User: How can a small helical binder grip a site made mostly of strands, where aromatic side chains lie among acidic ones? The target is a DUF2027 domain-containing protein from Chitinophagaceae.

Target sequence: MIKFSELKQGDYVIAEYEGSRREGEVVRLNGDEKQVCVETEVQEFWYEPDDLYPIPMSDEAMKNLNFSKEIMPDGVVKYKKGSFRMVIPKEGDFSVVEMWYREDRRDHPDVHYVHQLQNHYLQMTKVHLTKEVMA

Starting binder: QFKRITLSRLLRIIQQIRRELAAAEAAAQRDHGSDGDADRRRRRRMRRLQRNLRFTIQQYQRLRRQ

In silico complex, binder last:
């Protein structure tokens, strides 16, 4: 499902071991063996890419990444974080995504999963998109 | 509370990895002329299991000492 080449440090993924799936963060990559170290609530653990699954885009995912949400009168939904904006045609419809950073726009980026959003966000803003740590 | 749950999970994972290593070692001894790709995949898997075992044991011991 996820190609090794798609992953960067800081990406969020779902990791599977012995039938249990847990969300986690990519903390290290081994290119020679194409193995991925993912930190979950339980531990850091090395996975084959075949045991990693993408996190689908959703309103909850955007909330967990600390985006503010605005629903426009025409039904369009905007997710904002600083100067970055992500626009979808209607609530819950992440099939078509438009991204803005200040005046820069990406027309029709291929973003279906959280790690893809994180990678686009990094490319556009030069800052890693992460969940805030609650104190 | 959270510490006890985490220690129990780590111990179970250690036991699971040891079972997988024992099975992989047994299978390697009975392998009759496997091709080079299968042998490389098997050795890669065993190195990953050994690395994960070491990491899990270290995490268990570190948490237990707290």
């Amino acid at each position: 499902m996820i190609k090794f080449s798609e992953l960067k440090q800081g990406d969020y993924v779902i990791a599977e071991y012995e039938g249990s799936r847990r969300e986690g963060e990519v903390v290290r990559l081994n290119g020679d063996e194409k193995q991925v170290c993912v930190e979950t609530e339980v531990q850091e653990f090395w996975y084959e890419p075949d045991d990693l699954y993408p996190i689908p885009m959703s309103d909850e995912a955007m909330k967990n990444l600390n985006f503010s949400k605005e629903i426009m009168p025409d039904g369009v939904v905007k997710y904002k974080k600083g100067s970055f904006r992500m626009v979808i045609p209607k609530e819950g419809d992440f099939s078509v995504v438009e991204m803005w950073y200040r005046e820069d726009r990406r027309d029709h980026p291929d973003v279906h999963y959280v790690h893809q959003l994180q990678n686009h966000y990094l490319q556009m803003t030069k800052v890693h998109l992460t969940k805030e740590v609650m104190a | 509370q959270f510490k006890r749950i985490t220690l129990s999970r780590l111990l179970r994972i250690i036991q699971q990895i040891r079972r997988e290593l024992a099975a992989a070692e047994a299978a390697a001894q009975r392998d009759h002329g496997s091709d080079g790709d299968a042998d490389r995949r098997r050795r890669r898997r065993m190195r990953r299991l050994q690395r994960n075992l070491r990491f899990t044991i270290q995490q268990y011991q570190r948490l237990r000492r707290q």

Expert: It has to cover greasy rings while leaving nearby polar groups with partners. The binder's first helix lays Ile13 and Ile17 against target Phe45, while its second sets Arg48, Arg51, Asn52 and Phe55 around target Trp46. All structures and changes in binding here are predictions, not measurements.

User: What happens with isoleucine in place of binder Leu10, glutamine in place of Glu20 and glutamate in place of Arg47?

Expert: This variant is predicted to bind far worse than the start, with no reliable pose. Leu10 originally rests on target Gln43, Glu20 hydrogen-bonds to target Tyr17, and Arg47 forms a salt bridge with target Glu33. Reversing that last charge could bring repulsion, though no swap is tested alone.

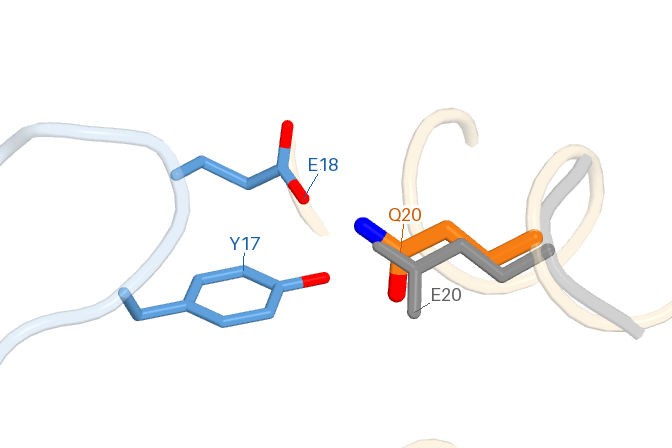
Glutamine in place of Glu20 near target Tyr17 and Glu18, on the earlier pose, with the old side chain gray, the new orange and the target blue. Here and below, any dashes link polar atoms that lie close in one sampled model; the discussion ignores those that don't recur across predictions.

User: And alanine in place of Arg44, with threonine in place of Ile57?

Expert: Predicted affinity increases, making this the best design so far. Arg44 leans on target Glu33, whereas Ala44 makes a backbone hydrogen bond to target Gln35, perhaps because a small side chain lets the helix approach. Position 57 has no lasting contact either way.

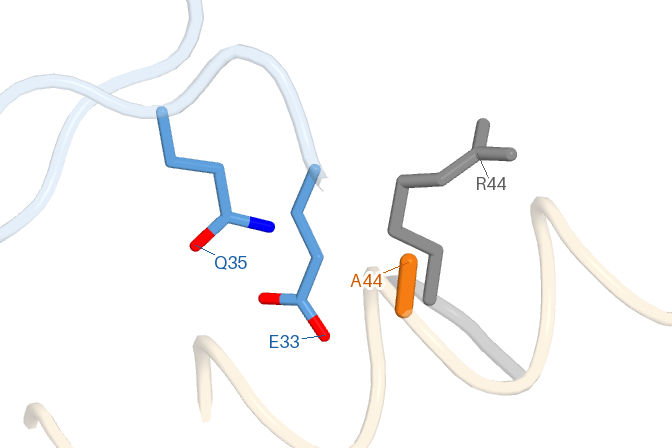
Alanine in place of Arg44, with target Glu33 and Gln35.

User: Building on that, what about glycine in place of Gln16 and valine in place of Asn52?

Expert: The modelled interaction gets weaker. Position 16 loses touch with target Tyr17 and Glu18. Asn52 hydrogen-bonds to the backbone of target Trp46, which valine's side chain cannot do; in a changed pose, Val52 lies against target Arg28 and Trp46.

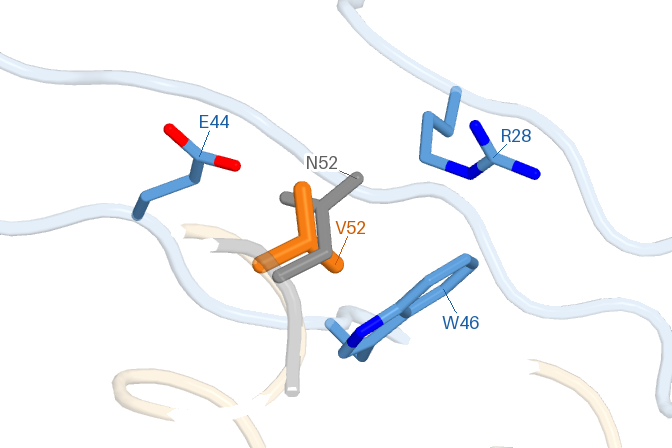
Valine in place of Asn52 near target Arg28, Glu44 and Trp46, with the old binder on the new pose.

User: Threonine in place of Glu20 and tyrosine in place of Arg48?

Expert: The variant scores far below the best design so far and has no dependable pose. Arg48 stretches along target Gln35, Trp46 and Tyr47 and pairs with Glu48. Tyrosine cannot supply that charge, which may outweigh any relief from removing binder Glu20's charge near target Glu18.

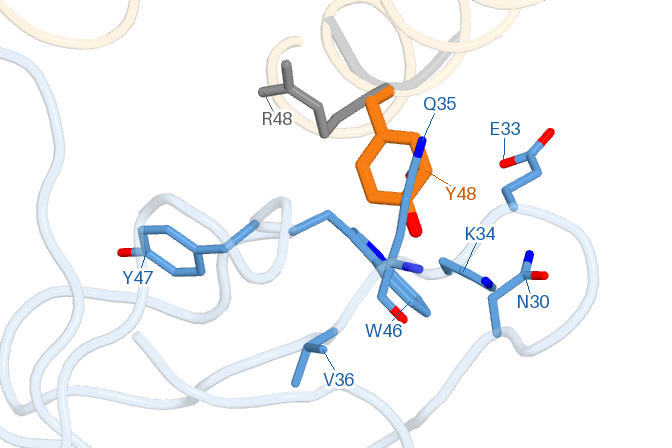
Tyrosine in place of Arg48 near target Gln35, Trp46 and Tyr47, on the earlier pose.

User: Alanine in place of Leu10, serine in place of Ile17 and isoleucine in place of Phe55?

Expert: This is expected to be a much weaker binder, and its placement is uncertain. All three side chains shrink, plausibly stripping nonpolar cover from the target, notably at Phe45 and Trp46.

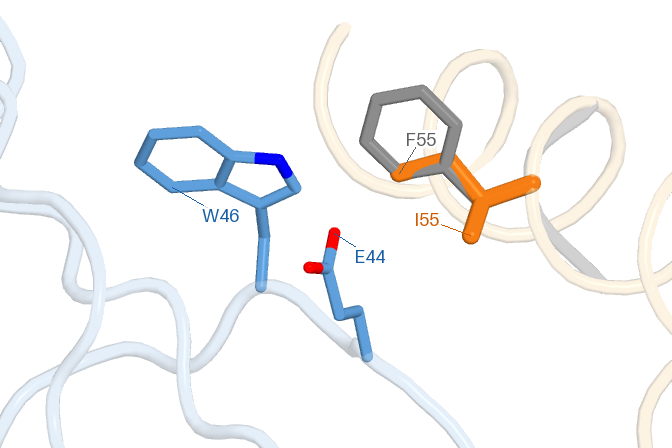
Isoleucine in place of Phe55 near target Glu44 and Trp46, on the earlier pose.

User: Leucine in place of Glu20, phenylalanine in place of Arg47 and arginine in place of Phe55?

Expert: Predicted affinity decreases sharply, with no trustworthy pose. The salt bridge to target Glu33 becomes impossible, and a charge replaces the ring that sat on target Trp46. Either could be costly.

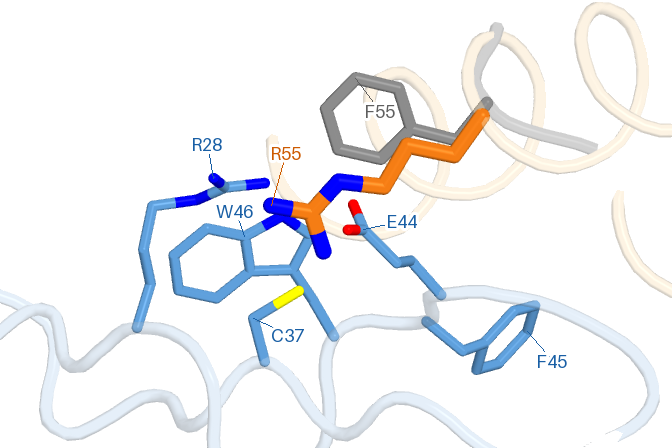
Arginine in place of Phe55 near target Arg28, Glu44 and Trp46, on the earlier pose.

User: Lysine in place of Arg9, asparagine in place of Glu20 and lysine in place of Arg48?

Expert: It is predicted to bind far worse, without a clear pose. Both lysines preserve charge, so charge at those positions is not enough. Arg48's flat guanidinium may suit the surface around target Trp46, or the loss of Glu20 may be responsible.

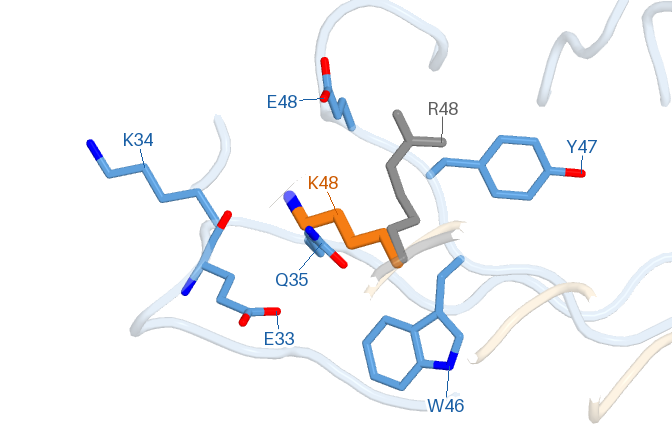
Lysine in place of Arg48 near target Gln35, Trp46 and Glu48, on the earlier pose.

User: Asparagine in place of Gln16, leucine in place of Ile17 and serine in place of Gln58?

Expert: Predicted affinity is about unchanged, so the swaps are not kept. Asn16 hydrogen-bonds to target Glu18 but leaves Tyr17, and Leu17 covers target Phe45 as isoleucine does. Position 58 stays off the interface.

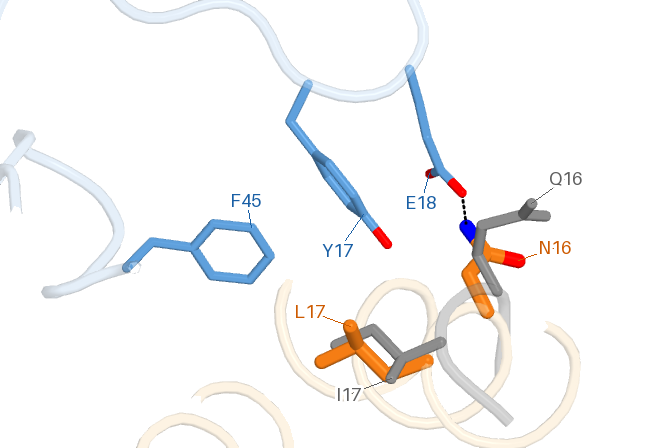
Asparagine in place of Gln16 and leucine in place of Ile17, with target Tyr17, Glu18 and Phe45.

User: Histidine in place of Leu10, isoleucine in place of Asn52 and methionine in place of Phe55?

Expert: The modelled interaction gets much weaker, and no convincing pose emerges. Leu10 only grazes target Val42 and Gln43, while Phe55 rests on Trp46. Isoleucine cannot reproduce Asn52's hydrogen bond, one possible cause among three.

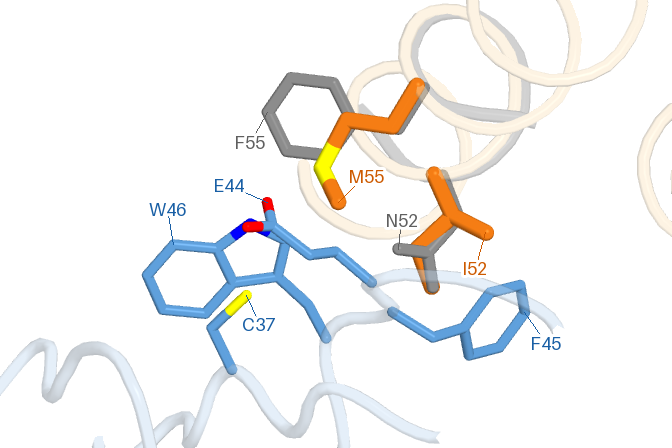
Methionine in place of Phe55 and isoleucine in place of Asn52 near target Phe45 and Trp46, on the earlier pose.

User: Alanine in place of Arg9, serine in place of Gln16 and phenylalanine in place of Asn52?

Expert: This variant scores far below the best design so far, with its pose unresolved. Removing Arg9 should ease repulsion from target Arg22, but phenylalanine puts a bulky ring where a small amide meets the target's backbone.

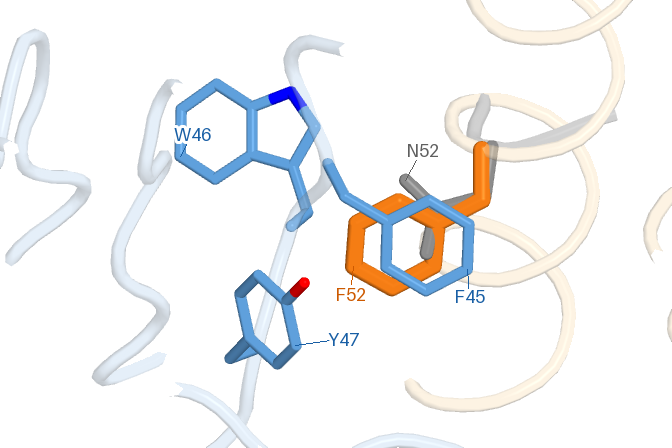
Phenylalanine in place of Asn52 near target Phe45, Trp46 and Tyr47, on the earlier pose.

User: Phenylalanine in place of Leu10 and aspartate in place of Glu20?

Expert: It is expected to be a far weaker binder, again lacking a reliable pose. Aspartate keeps the negative charge near target Glu18 with less reach, and phenylalanine may crowd target Val42 and Gln43. Their effects cannot be separated.

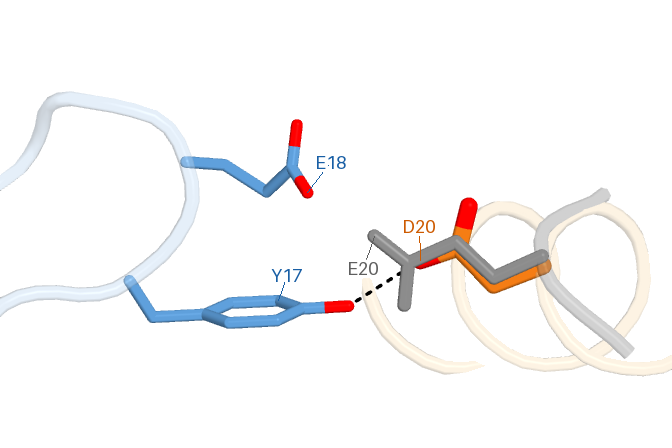
Aspartate in place of Glu20, with target Tyr17 and Glu18.

User: Serine in place of Arg9 and aspartate in place of Gln59?

Expert: Predicted affinity decreases greatly, and the binder finds no settled position. Gln59 hydrogen-bonds to the backbone of target Val42. Aspartate is shorter, lacks a donor and brings charge to an acidic region, which could explain the drop.

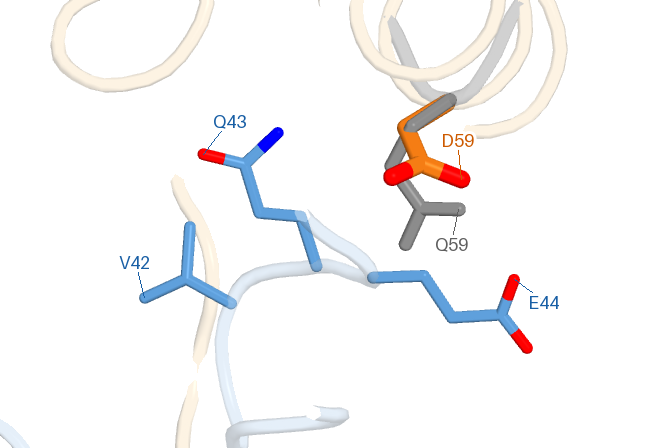
Aspartate in place of Gln59 near target Val42, Gln43 and Glu44, on the earlier pose.

User: Leucine in place of Ile17, alanine in place of Arg45 and isoleucine in place of Phe55?

Expert: This is predicted to bind far better and becomes the best design so far. Leu17 stays on target Phe45, and binder Glu20 now rests against target Tyr17. Ala45 brushes target Gln35 and Glu48, where arginine had no steady contact, while Ile55 only skims target Glu44, Phe45 and Trp46. Less bulk may let the second helix seat better. Ile55 also appeared in a far weaker variant, so its companions matter.

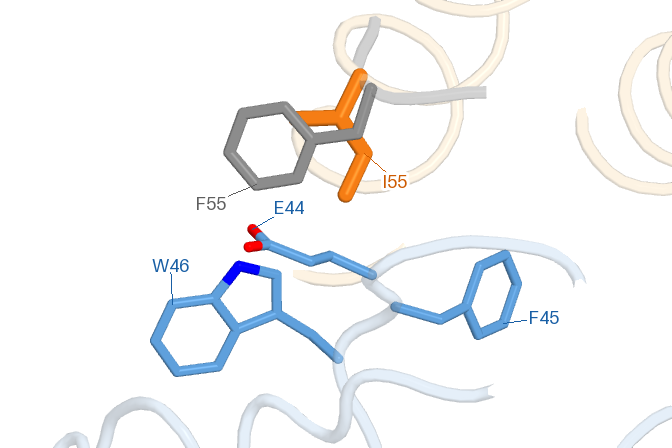
Isoleucine in place of Phe55, with target Glu44, Phe45 and Trp46.

User: From there, lysine in place of Gln16, histidine in place of Ala45 and valine in place of Asn52?

Expert: The modelled interaction gets much weaker. The pose shifts: Lys16 gives up glutamine's hydrogen bond to target Glu18 and grazes Asn30 and Asp32, while His45 has no stable contact. Val52 again lands on target Arg28 and Trp46, suggesting that Asn52's hydrogen bond helps position the binder.

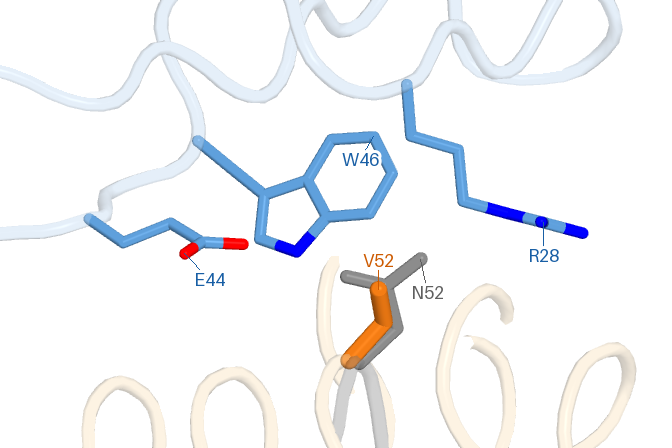
Valine in place of Asn52 near target Arg28, Glu44 and Trp46, with the old binder on the new pose.

User: Tyrosine in place of Arg9 and glutamate in place of Ile13?

Expert: Predicted affinity increases, and both swaps carry forward. Tyr9 lightly touches target Ser20, Arg22, Val42 and Gln43, without arginine's like charge beside Arg22. Glu13 keeps contact with target Tyr17 but loses Phase45-side packing, and binder Gln59 leaves target Gln43. Binder Thr6 and Leu17 gain target Val42 and Tyr17, respectively. Reduced repulsion may account for the net gain.

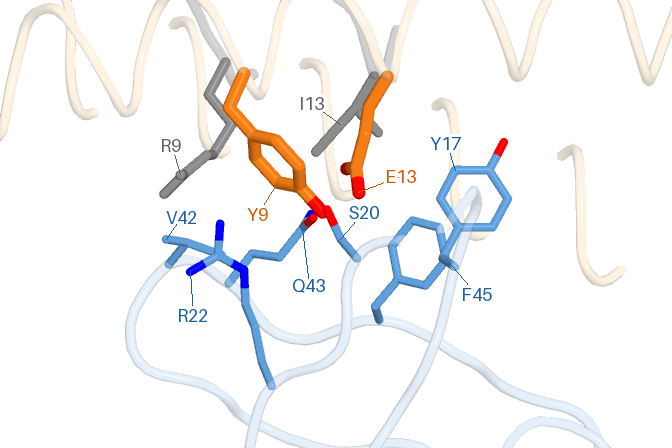
Glutamate in place of Ile13 and tyrosine in place of Arg9, with target Tyr17, Arg22, Val42 and Phe45.

User: Threonine in place of Glu13, serine in place of Gln16 and leucine in place of Ile55?

Expert: This is expected to be a stronger binder, so it becomes the best design so far. Thr13 reaches both target Tyr17 and Phe45, probably suiting the rings better than a carboxylate. Ser16 retains the hydrogen bond to target Glu18, and Leu55 makes only light contact. Binder Phe2 gains target Glu41, while Leu10 and Gln59 settle on target Gln43.

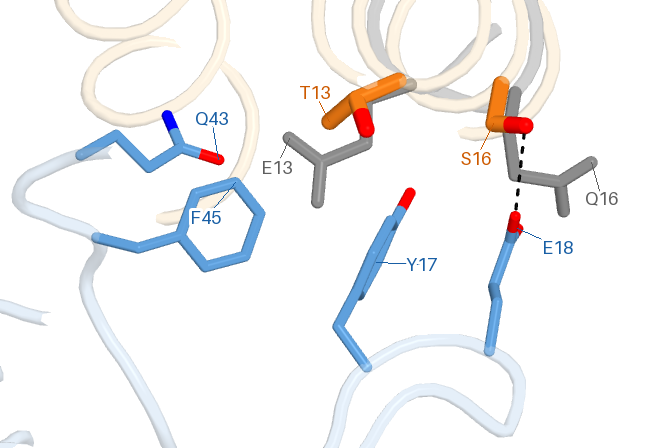
Threonine in place of Glu13 and serine in place of Gln16, with target Tyr17, Glu18, Gln43 and Phe45.

User: Arginine in place of Ala28 and alanine in place of Ser34?

Expert: The variant scores level with the best design so far and is not adopted. Neither position, in the first helix or the loop, steadily touches the target before or after.

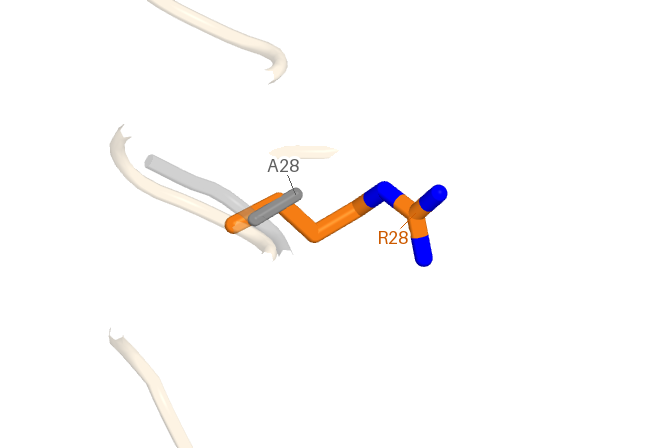
Arginine in place of Ala28, with no target residue close enough to draw.

User: Glutamine in place of Tyr9, tyrosine in place of Ala45 and phenylalanine in place of Leu55?

Expert: It is predicted to bind far worse. Gln9 loses tyrosine's contact with target Val42 and just brushes Arg22. Tyr45 loses alanine's light contacts, and binder Gln59 leaves target Gln43. Phe55 lies on target Trp46, but added bulk may unseat the helix.

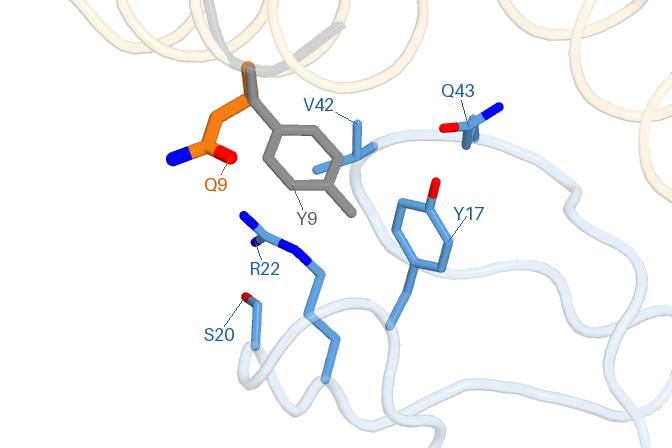
Glutamine in place of Tyr9, with target Tyr17, Ser20, Arg22, Val42 and Gln43.

User: Which design is best overall?

Expert: The variant that introduces Thr13, Ser16 and Leu55, which also carries Tyr9, Leu17, Ala44, Ala45 and Thr57. It is predicted to bind far better than the start, with a confidently modelled interface.

Final binder: QFKRITLSYLLRTIQSLRRELAAAEAAAQRDHGSDGDADRRRRAAMRRLQRNLRLTTQQYQRLRRQ

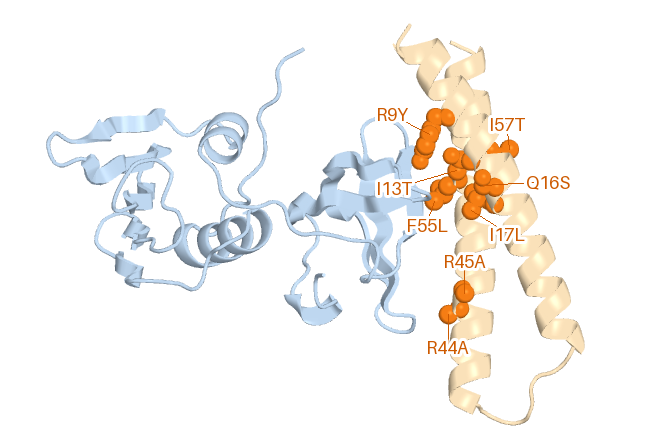
The final complex, with the target pale blue, the binder pale orange and side chains differing from the start as orange spheres.

User: What does this target want from a binder?

Expert: On the first helix, the predictions favor tyrosine at 9 against target Val42, threonine at 13 and leucine at 17 over target Phe45, and a hydrogen-bond donor at 16 for target Glu18. On the second, they favor alanine at 44 and 45 and an aliphatic side chain at 55. Arginines at 47, 48 and 51 pair with target Glu33 and Glu48, while Asn52 and Gln59 bond to the target's backbone.

They disfavor nonpolar residues at 52, bulk at 45 and replacing Leu10, Glu20, Arg47, Arg48 or Gln59. Since swaps always come in groups, each of these preferences is an inference.